# Editing a nanobody against DivK

The target was the bacterial polar-differentiation response regulator DivK: MAMPARILLVEHNPYNLELLSTLLEKEGYLTLGVTTLEAFDQALANAPIIHLALVDIDGFDRGIWLRCEALHARGIPLLVIAPGTSLAGRGESYRYGARGVLIKPLVTREVVTAIASLLEGSA

The starting binder was a nanobody (VHH): QVQLQESGGGLVQAGGSLRLSCAASGSTISSNHSGWYRQAPGKEREFVAAIIRSGRTNYADSVKGRFTISRDNAKNTVYLQMNSLKPEDTAVYYCAVLEATGPAPEYWGQGTQVTVSS

Folding the sequences together gives this model.
């Protein structure tokens, strides 16, 4: 079995961050969670390897997109989680380099399948 | 300041066993992901075993059934039990702590040599 993938989880709500972390850890991923744009910036500066980022845009201001650009510039695959009412968030996600968009409410199988697909494609 | 200290390496005959320990300070093992990696001369560092925050374990195919990762949260220590050792297990073994929340860098120990002779 190859090295477990390291997934950056960006989620404003700490309770939701814990739920996502638990979900992905059950699948064998090594999660790294951040709840603020400042922590997001520091994770990018300090973590040597991130294989995929899962970014929930809900609860962040427009500065979230600058960080998504930084992920894209580093070649890190980006999945965006967006509220179901945000058609604009979907369009912005692809403009800033997202490789997929997941719409709330999240379905476990869809999250896991999307992550696995992108990690396979980056190889 | 996170520091990781590996111990338990050494010279052992093929078929033998060793137990590696990684004592951590400045980071709580039970709140983070931990793992063991190894690097043989002239080769890239490779994954051996991980124990994630929840306690779930993962192993490289080359060590499954022979190696067991565990932890003792009270001692803040991660272990690698290595059984049925083979010469191809010869490497420097590194402990790593991968913090689960930001702004978390990765931390690595200095490594401990394991040499398996025929």
């Amino acid at each position: 079995m190859a090295m477990p993938a390291r997934i950056l989880l960006v989620e404003h709500n700490p309770y939701n961050l814990e739920l996502l972390s638990t979900l992905l850890e059950k699948e064998g991923y090594l999660t790294l969670g951040v709840t603020t744009l400042e922590a997001f910036d520091q994770a990018l500066a300090n973590a040597p390897i991130i294989h995929l980022a899962l970014v929930d845009i809900d609860g962040f201001d427009r500065g979230i997109w600058l960080r998504c650009e930084a992920l894209h510039a580093r070649g890190i695959p980006l999945l965006v989680i967006a509220p179901g009412t945000s058609l604009a968030g979907r369009g912005e996600s692809y403009r800033y380099g997202a490789r997929g968009v997941l719409i709330k409410p999240l379905v476990t199988r869809e999250v896991v399948t999307a992550i696995a697909s992108l990690l396979e494609g980056s190889a | 300041q996170v520091q990781l200290q590996e111990s338990g390496g050494g010279l052992v005959q093929a078929g033998g066993s060793l137990r590696l320990s990684c004592a951590a300070s400045g980071s709580t093992i039970s709140s983070n992901h931990s793992g063991w990696y190894r690097q043989a001369p002239g080769k890239e560092r490779e994954f051996v075993a991980a124990i994630i925050r929840s306690g779930r374990t993962n192993y490289a195919d080359s060590v499954k059934g022979r190696f067991t990762i565990s932890r003792d949260n009270a001692k803040n220590t991660v272990y690698l039990q290595m059984n049925s050792l083979k010469p191809e297990d010869t490497a420097v073994y590194y402990c790593a702590v991968l913090e689960a929340t930001g702004p978390a860098p990765e931390y690595w120990g200095q490594g401990t040599q394991v040499t398996v002779s025929s």

The site on DivK included a helical stretch from Leu17 to Glu27, a loop at Gly28 and Tyr29, and a strand from Leu30 to Val34. It also took in the target's N-terminal residues, Arg6 on another strand, and the helical residues Gln42, Ala43 and Asn46. Numbering runs sequentially along each chain and follows no antibody scheme.

All structures and outcomes came from a prediction model, and none was measured in an assay. Each step edited the parent, meaning the best design up to that point.

## The middle of CDR3

Step 1 made the edit Pro103Met, and the predicted effect was negative. Neither the starting nanobody nor this variant could be placed reliably on DivK, so there were no contacts to explain the difference. The starting design remained the parent.

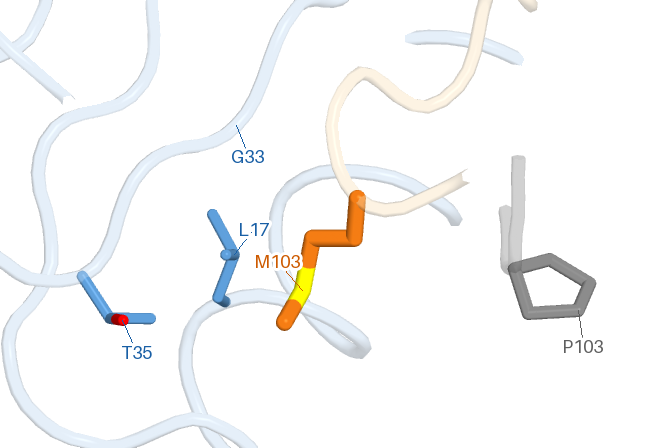
Pro103Met near target Leu17, Gly33 and Thr35, with the old binder laid onto the new pose (old side chain gray, new one orange, target residues blue). Here and below, any dashes link polar atoms that lie close in one sampled model; the text follows the consensus of the predictions, so the two can differ.

In step 2, Thr101Arg was strongly favored by the calculation. The nanobody now had a well-defined position, in which Arg101 lay against target Leu17 and Gly33, formed a salt bridge with Glu18 and hydrogen-bonded to Ser21. Arginine plausibly suited this spot because its long stem can cover nonpolar surface while its charged tip reaches an acid and a hydroxyl on the helix. This variant became the parent.

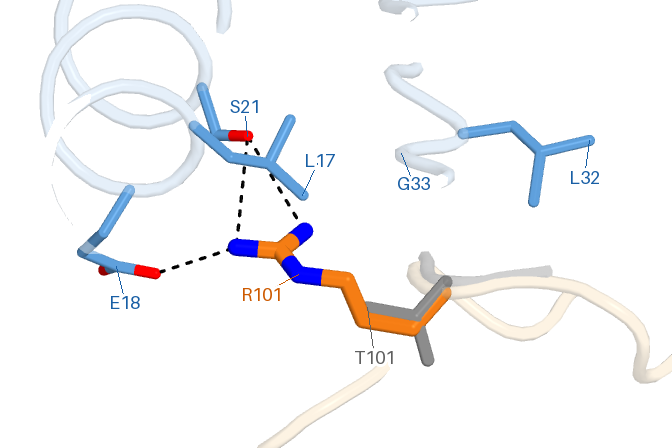
Thr101Arg among target Leu17, Glu18, Ser21, Leu32 and Gly33.

## CDR2 and the base of CDR3

Step 3 combined Asn58Phe and Tyr59His in CDR2, with an essentially neutral predicted effect. Asn58 had rested on target Pro4, and the larger phenylalanine reached Gly28 as well. His59 grazed target Met1, where tyrosine had made no consistent contact. Meanwhile, binder His33 came away from target Glu25 and binder Ile52 from target Gly28, which may have offset the gains. Neither edit was kept.

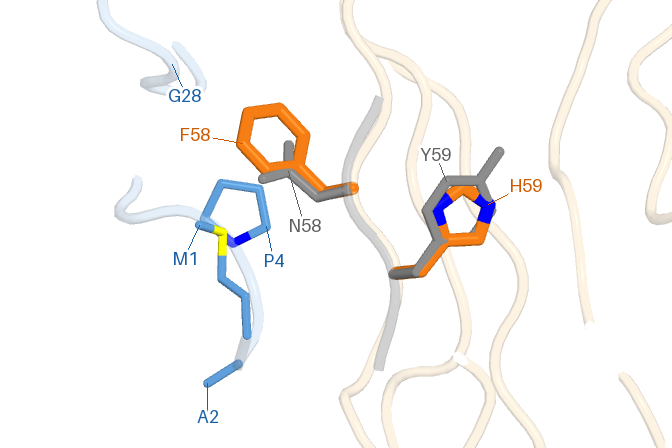
Asn58Phe and Tyr59His beside target Met1, Ala2, Pro4 and Gly28.

Step 4 paired Ser54His in CDR2 with Leu98Phe in CDR3, and the calculation favored the pair. Ser54 had only brushed target Glu25, whereas histidine packed against it. Likewise, Phe98 settled against target Arg6 and Leu30, which leucine had scarcely reached. The larger side chains seemed to fill gaps, although their contributions could not be separated. Both were carried forward.

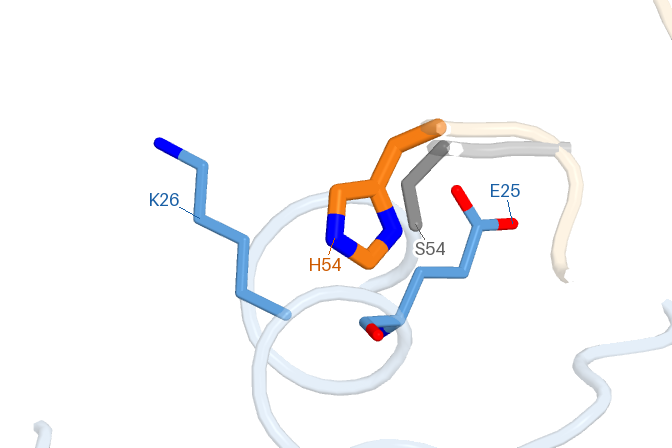
Ser54His next to target Glu25 and Lys26.

## Along the CDR3 loop

Pro103Asp, in step 5, had a negative predicted effect. Aspartate lay against target Gln42 just as proline had, but binder His54 lost its packing on target Glu25. The local contact explained little. One possibility is that proline's ring, which restricts the backbone, helped to shape CDR3. The parent kept Pro103.

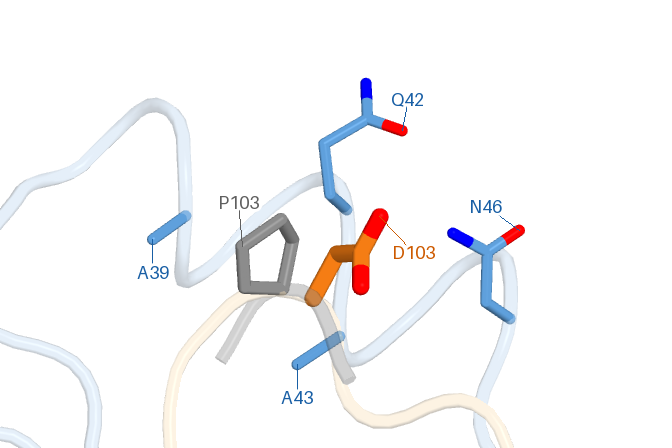
Pro103Asp with target Ala39, Gln42, Ala43 and Asn46.

Step 6 introduced Arg101Val and Pro103Ser, which together were strongly disfavored. In the parent, Arg101 had engaged target Leu17, Glu18, Ser21 and Gly33, and Pro103 had met target Gln42. The variant had no dependable placement at all. Valine cannot reproduce arginine's polar bonds and serine is more flexible than proline, so either edit could have contributed. Both were discarded.

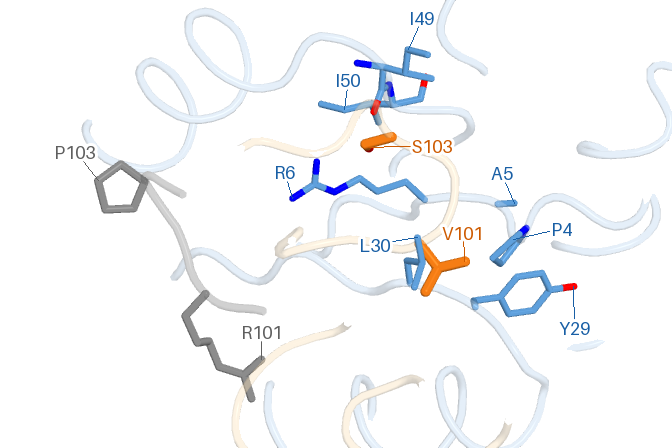
Arg101Val and Pro103Ser, with the variant laid onto the earlier design's pose and target Pro4, Arg6, Tyr29, Leu30 and Ile49 drawn.

For Phe98Tyr with Arg101Asn, in step 7, the predicted effect was strongly negative. The model could no longer position the nanobody with confidence. Tyrosine added a hydroxyl to a ring that had lain on target Arg6 and Leu30, while the short, neutral asparagine could not replace the salt bridge to target Glu18. Losing Arg101 was the feature shared with step 6, making it a likely cause, though neither step isolated it. The parent stood.

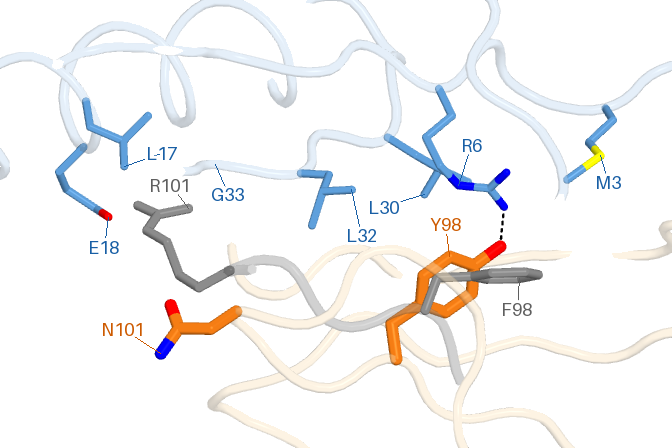
Arg101Asn and Phe98Tyr with target Arg6, Leu17, Glu18, Leu30 and Gly33.

Step 8 tested Pro103Val alone, and the calculation disfavored it heavily. Where the parent had held Pro103 against target Gln42, the variant's whole arrangement became uncertain, even with Arg101 present. Valine is nonpolar and close to proline in size, which suggested that proline's backbone geometry mattered more than its bulk. The edit was dropped.

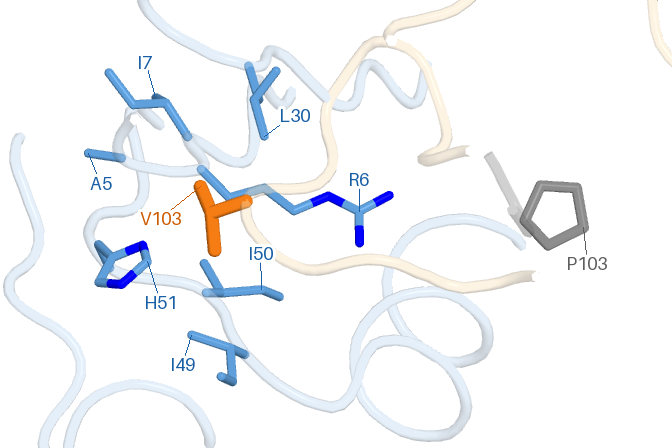
Pro103Val, with the variant laid onto the earlier design's pose and target Ala5, Arg6, Ile7, Leu30 and Ile50 drawn.

## Binder position 52 and the flanks of CDR3

Step 9 brought Ile52Val and Pro105Gly, and the predicted effect was positive. Val52 kept isoleucine's packing on target Glu25 and Gly28 but gave up Leu30. Pro105 had skimmed target Arg6 and Asn46, and glycine skimmed only Arg6. Binder Asn58 also left target Pro4, and binder Glu106 lost its salt bridge to target Arg6. These losses did not explain the improvement. Both edits entered the parent.

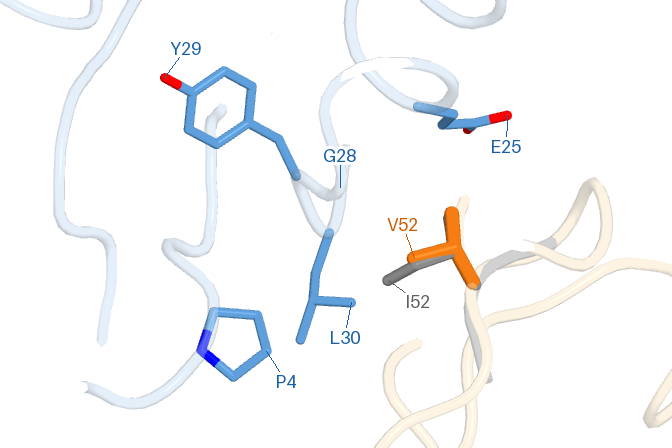
Ile52Val near target Pro4, Glu25, Gly28, Tyr29 and Leu30.

In step 10, Val52Ile with Pro103Asp was disfavored by the calculation. Isoleucine regained target Leu30, and Asp103 traded proline's packing on target Gln42 for a backbone hydrogen bond to Asn46. Binder Ala104 gained contact with target Ala43, but the backbone hydrogen bond between binder Gly102 and target Gly33 disappeared. That loss fitted the idea that Pro103 shaped the loop, although the reversal at position 52 may also have counted. Neither edit was retained.

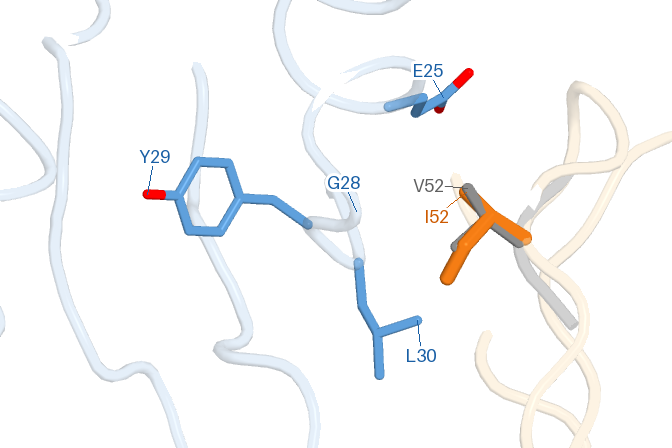
Val52Ile beside target Glu25, Gly28, Tyr29 and Leu30.

Step 11 made Phe98Leu and Gly105Arg, a combination the calculation favored. Phe98 had by then been resting only on target Leu30, whereas the restored leucine lay against Arg6, Leu30 and Leu32. Arg105 made just a glancing contact with target Asn46, replacing glycine's with Arg6. Elsewhere, binder Asn58 returned to target Pro4, binder Ala104 met target Ala43, and binder Glu106 recovered its salt bridge to target Arg6, while binder Glu99 lost a backbone hydrogen bond to that arginine.

The gain may have come from a resettling of the loop, since leucine fitted more closely here than it had before step 4. This variant became the parent.

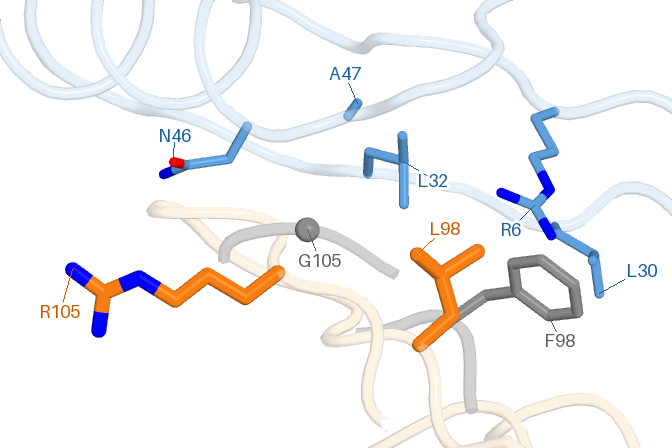
Phe98Leu and Gly105Arg with target Arg6, Leu30, Leu32, Asn46 and Ala47.

## The acidic helix and the adjoining strand

Arg53Met and Arg56Asn, in step 12, left the prediction about level. Arg53 had formed salt bridges with target Glu18 and Glu25, which methionine only brushed. Arg56 had hydrogen-bonded to the backbone of target Lys26 and Glu27 and lain over Glu27 and Gly28, while asparagine rested on Glu25 and Lys26. Binder His54 gained target Ser21, but binder His33 and Leu98 lost target Glu25 and Leu30, respectively.

Exposed salt bridges compete with water and can be worth less than they appear, which may be why so little changed. The parent was retained.

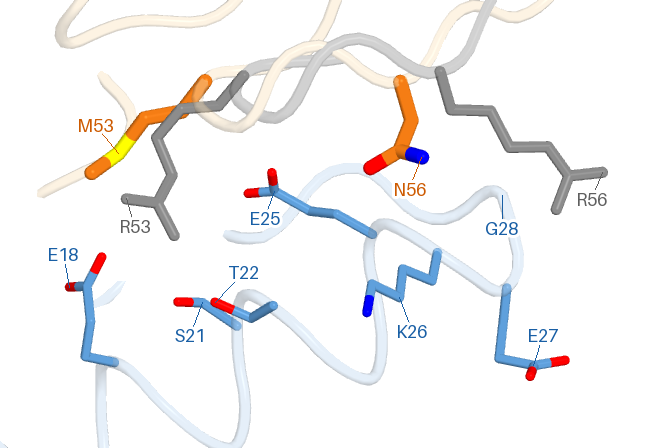
Arg56Asn and Arg53Met along target Glu18, Ser21, Glu25, Lys26 and Glu27.

Step 13 joined Arg53Asn to Gly102Ser, with a large negative predicted effect. Asn53 lost both salt bridges and hardly reached target Glu25. Ser102 kept the backbone hydrogen bond with target Gly33, and added packing on Ala39 and a hydrogen bond to Gln42, while binder Pro103 came off that glutamine. Because step 12 had tolerated losing Arg53, crowding by serine was a reasonable suspect, but asparagine could not be cleared. Both edits were set aside.

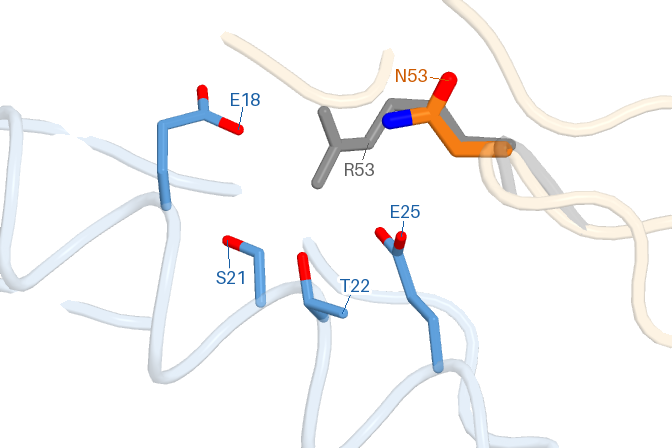
Arg53Asn near target Glu18, Ser21, Thr22 and Glu25.

In step 14, Arg101Tyr and Ala104Thr were sharply disfavored. Tyrosine preserved the packing on target Leu17 and Gly33, but offered Glu18 a hydrogen bond in place of a salt bridge and made none to Ser21. Thr104 kept alanine's contact with target Leu32 and lost Ala43. The result suggested that packing at position 101 could not substitute for charge, although the branched threonine may have shared responsibility. The parent was unchanged.

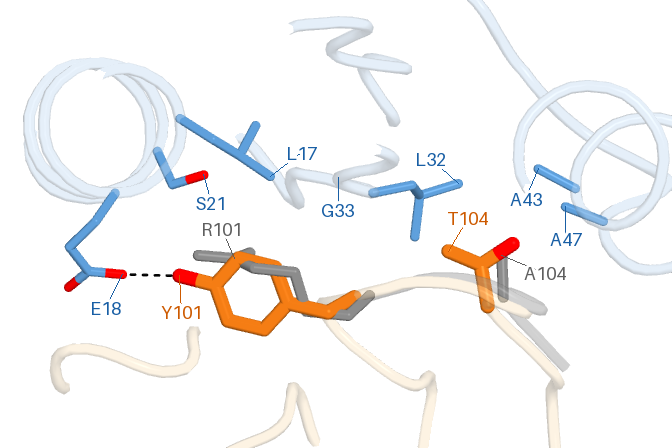
Arg101Tyr and Ala104Thr among target Leu17, Glu18, Ser21, Leu32, Gly33 and Ala43.

## Around the target's Gly28 loop

Step 15 made Val52His and Pro103His, for which the predicted effect was negative. In this parent Val52 touched target Glu25, Gly28 and Leu30, and histidine lost Glu25. His103 kept proline's contacts with target Gln42 and Asn46 and added Ala39, while binder Leu98 slipped off target Leu30. Extra bulk at position 52 or the loss of proline's restraint could have been responsible. Neither edit went forward.

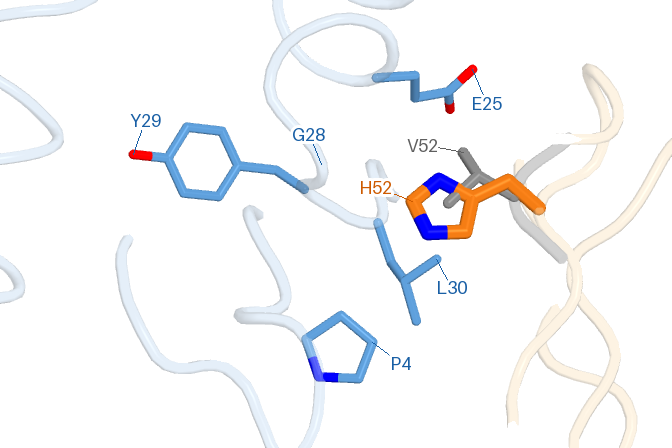
Val52His with target Pro4, Glu25, Gly28, Tyr29 and Leu30.

Step 16, Arg56Glu with Tyr59Val, made no appreciable difference to the calculation. Glu56 leaned on target Lys26, without arginine's backbone hydrogen bonds or its packing on Glu27 and Gly28. Val59 lost tyrosine's faint contact with target Met1. Together with steps 3 and 12, this suggested that both binder positions were permissive, even to a charge reversal at 56. The parent stayed as it was.

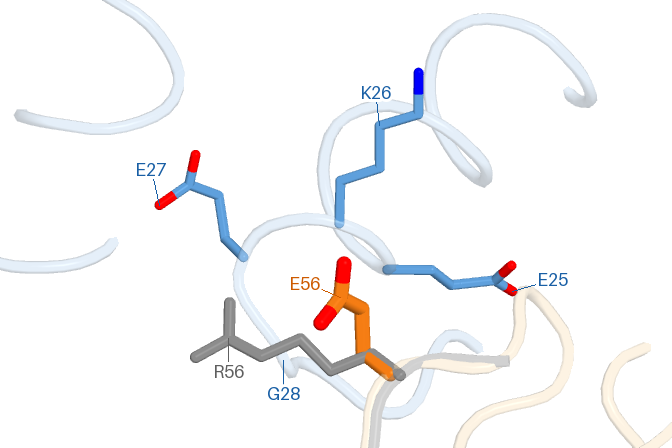
Arg56Glu beside target Glu25, Lys26, Glu27 and Gly28.

Step 17 combined Val52Arg and Arg53Tyr, and the predicted effect was strongly negative. Arg52 kept valine's packing partners and added a salt bridge to target Glu25 and hydrogen bonds to the backbone of Glu25, Gly28 and Tyr29. Tyr53 replaced arginine's salt bridges with a hydrogen bond to target Glu18.

The neighbors shifted as well. Binder His33 lost target Glu25, and binder Phe47 gained target Ala2. Binder Arg56 left target Gly28 and exchanged its hydrogen bond to Lys26 for packing. Fitting a long, charged residue into valine's space may have cost more than the new bonds returned, though the tyrosine's share was unknown. The pair was rejected.

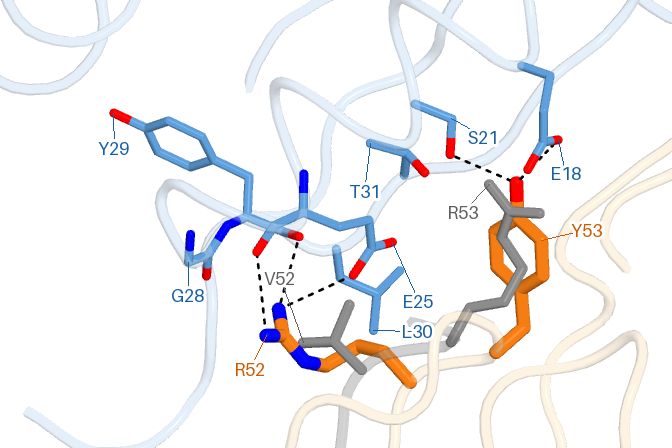
Val52Arg and Arg53Tyr with target Glu18, Glu25, Gly28, Tyr29 and Leu30.

## The whole interface

The best design overall came from step 11 and was strongly favored over the start by the calculation. It carried Ile52Val, Ser54His, Thr101Arg and Pro105Arg, with position 98 back at leucine.

Its sequence was: QVQLQESGGGLVQAGGSLRLSCAASGSTISSNHSGWYRQAPGKEREFVAAIVRHGRTNYADSVKGRFTISRDNAKNTVYLQMNSLKPEDTAVYYCAVLEARGPAREYWGQGTQVTVSS

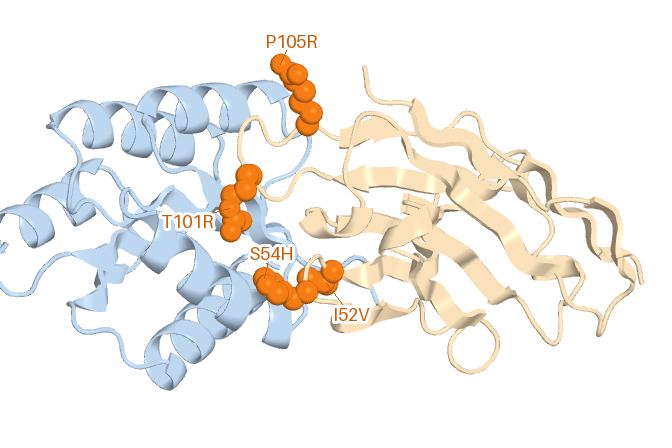
The final complex, with DivK pale blue, the nanobody pale orange and the side chains that differ from the start as orange spheres.

The predictions favored a CDR3 that spanned DivK's acidic helix and the adjoining strand. Binder Arg101 had the clearest support, supplying a long, positively charged side chain for target Leu17, Glu18 and Ser21. On either side, binder Ala100 and Gly102 formed backbone hydrogen bonds with target Gly33. Proline was preferred at binder position 103, against target Gln42. Nonpolar binder Leu98 and Ala104 covered target Leu30, Leu32 and Ala43 between them, and binder Glu106 paired with target Arg6.

In CDR2, the favored design placed a compact Val52 by target Gly28 and His54 against target Glu25, although each arrived with a partner edit. Binder His33, Phe47 and Asp61 also touched the target but were never varied. Binder positions 56, 58 and 59 appeared tolerant, and position 53 accepted methionine in one pairing.

The predictions argued against replacing binder Arg101 or Pro103 and, less certainly because the edits were paired, against enlarging Val52, Gly102 or Ala104. They favored keeping those positions compact, even where a larger side chain offered additional contacts.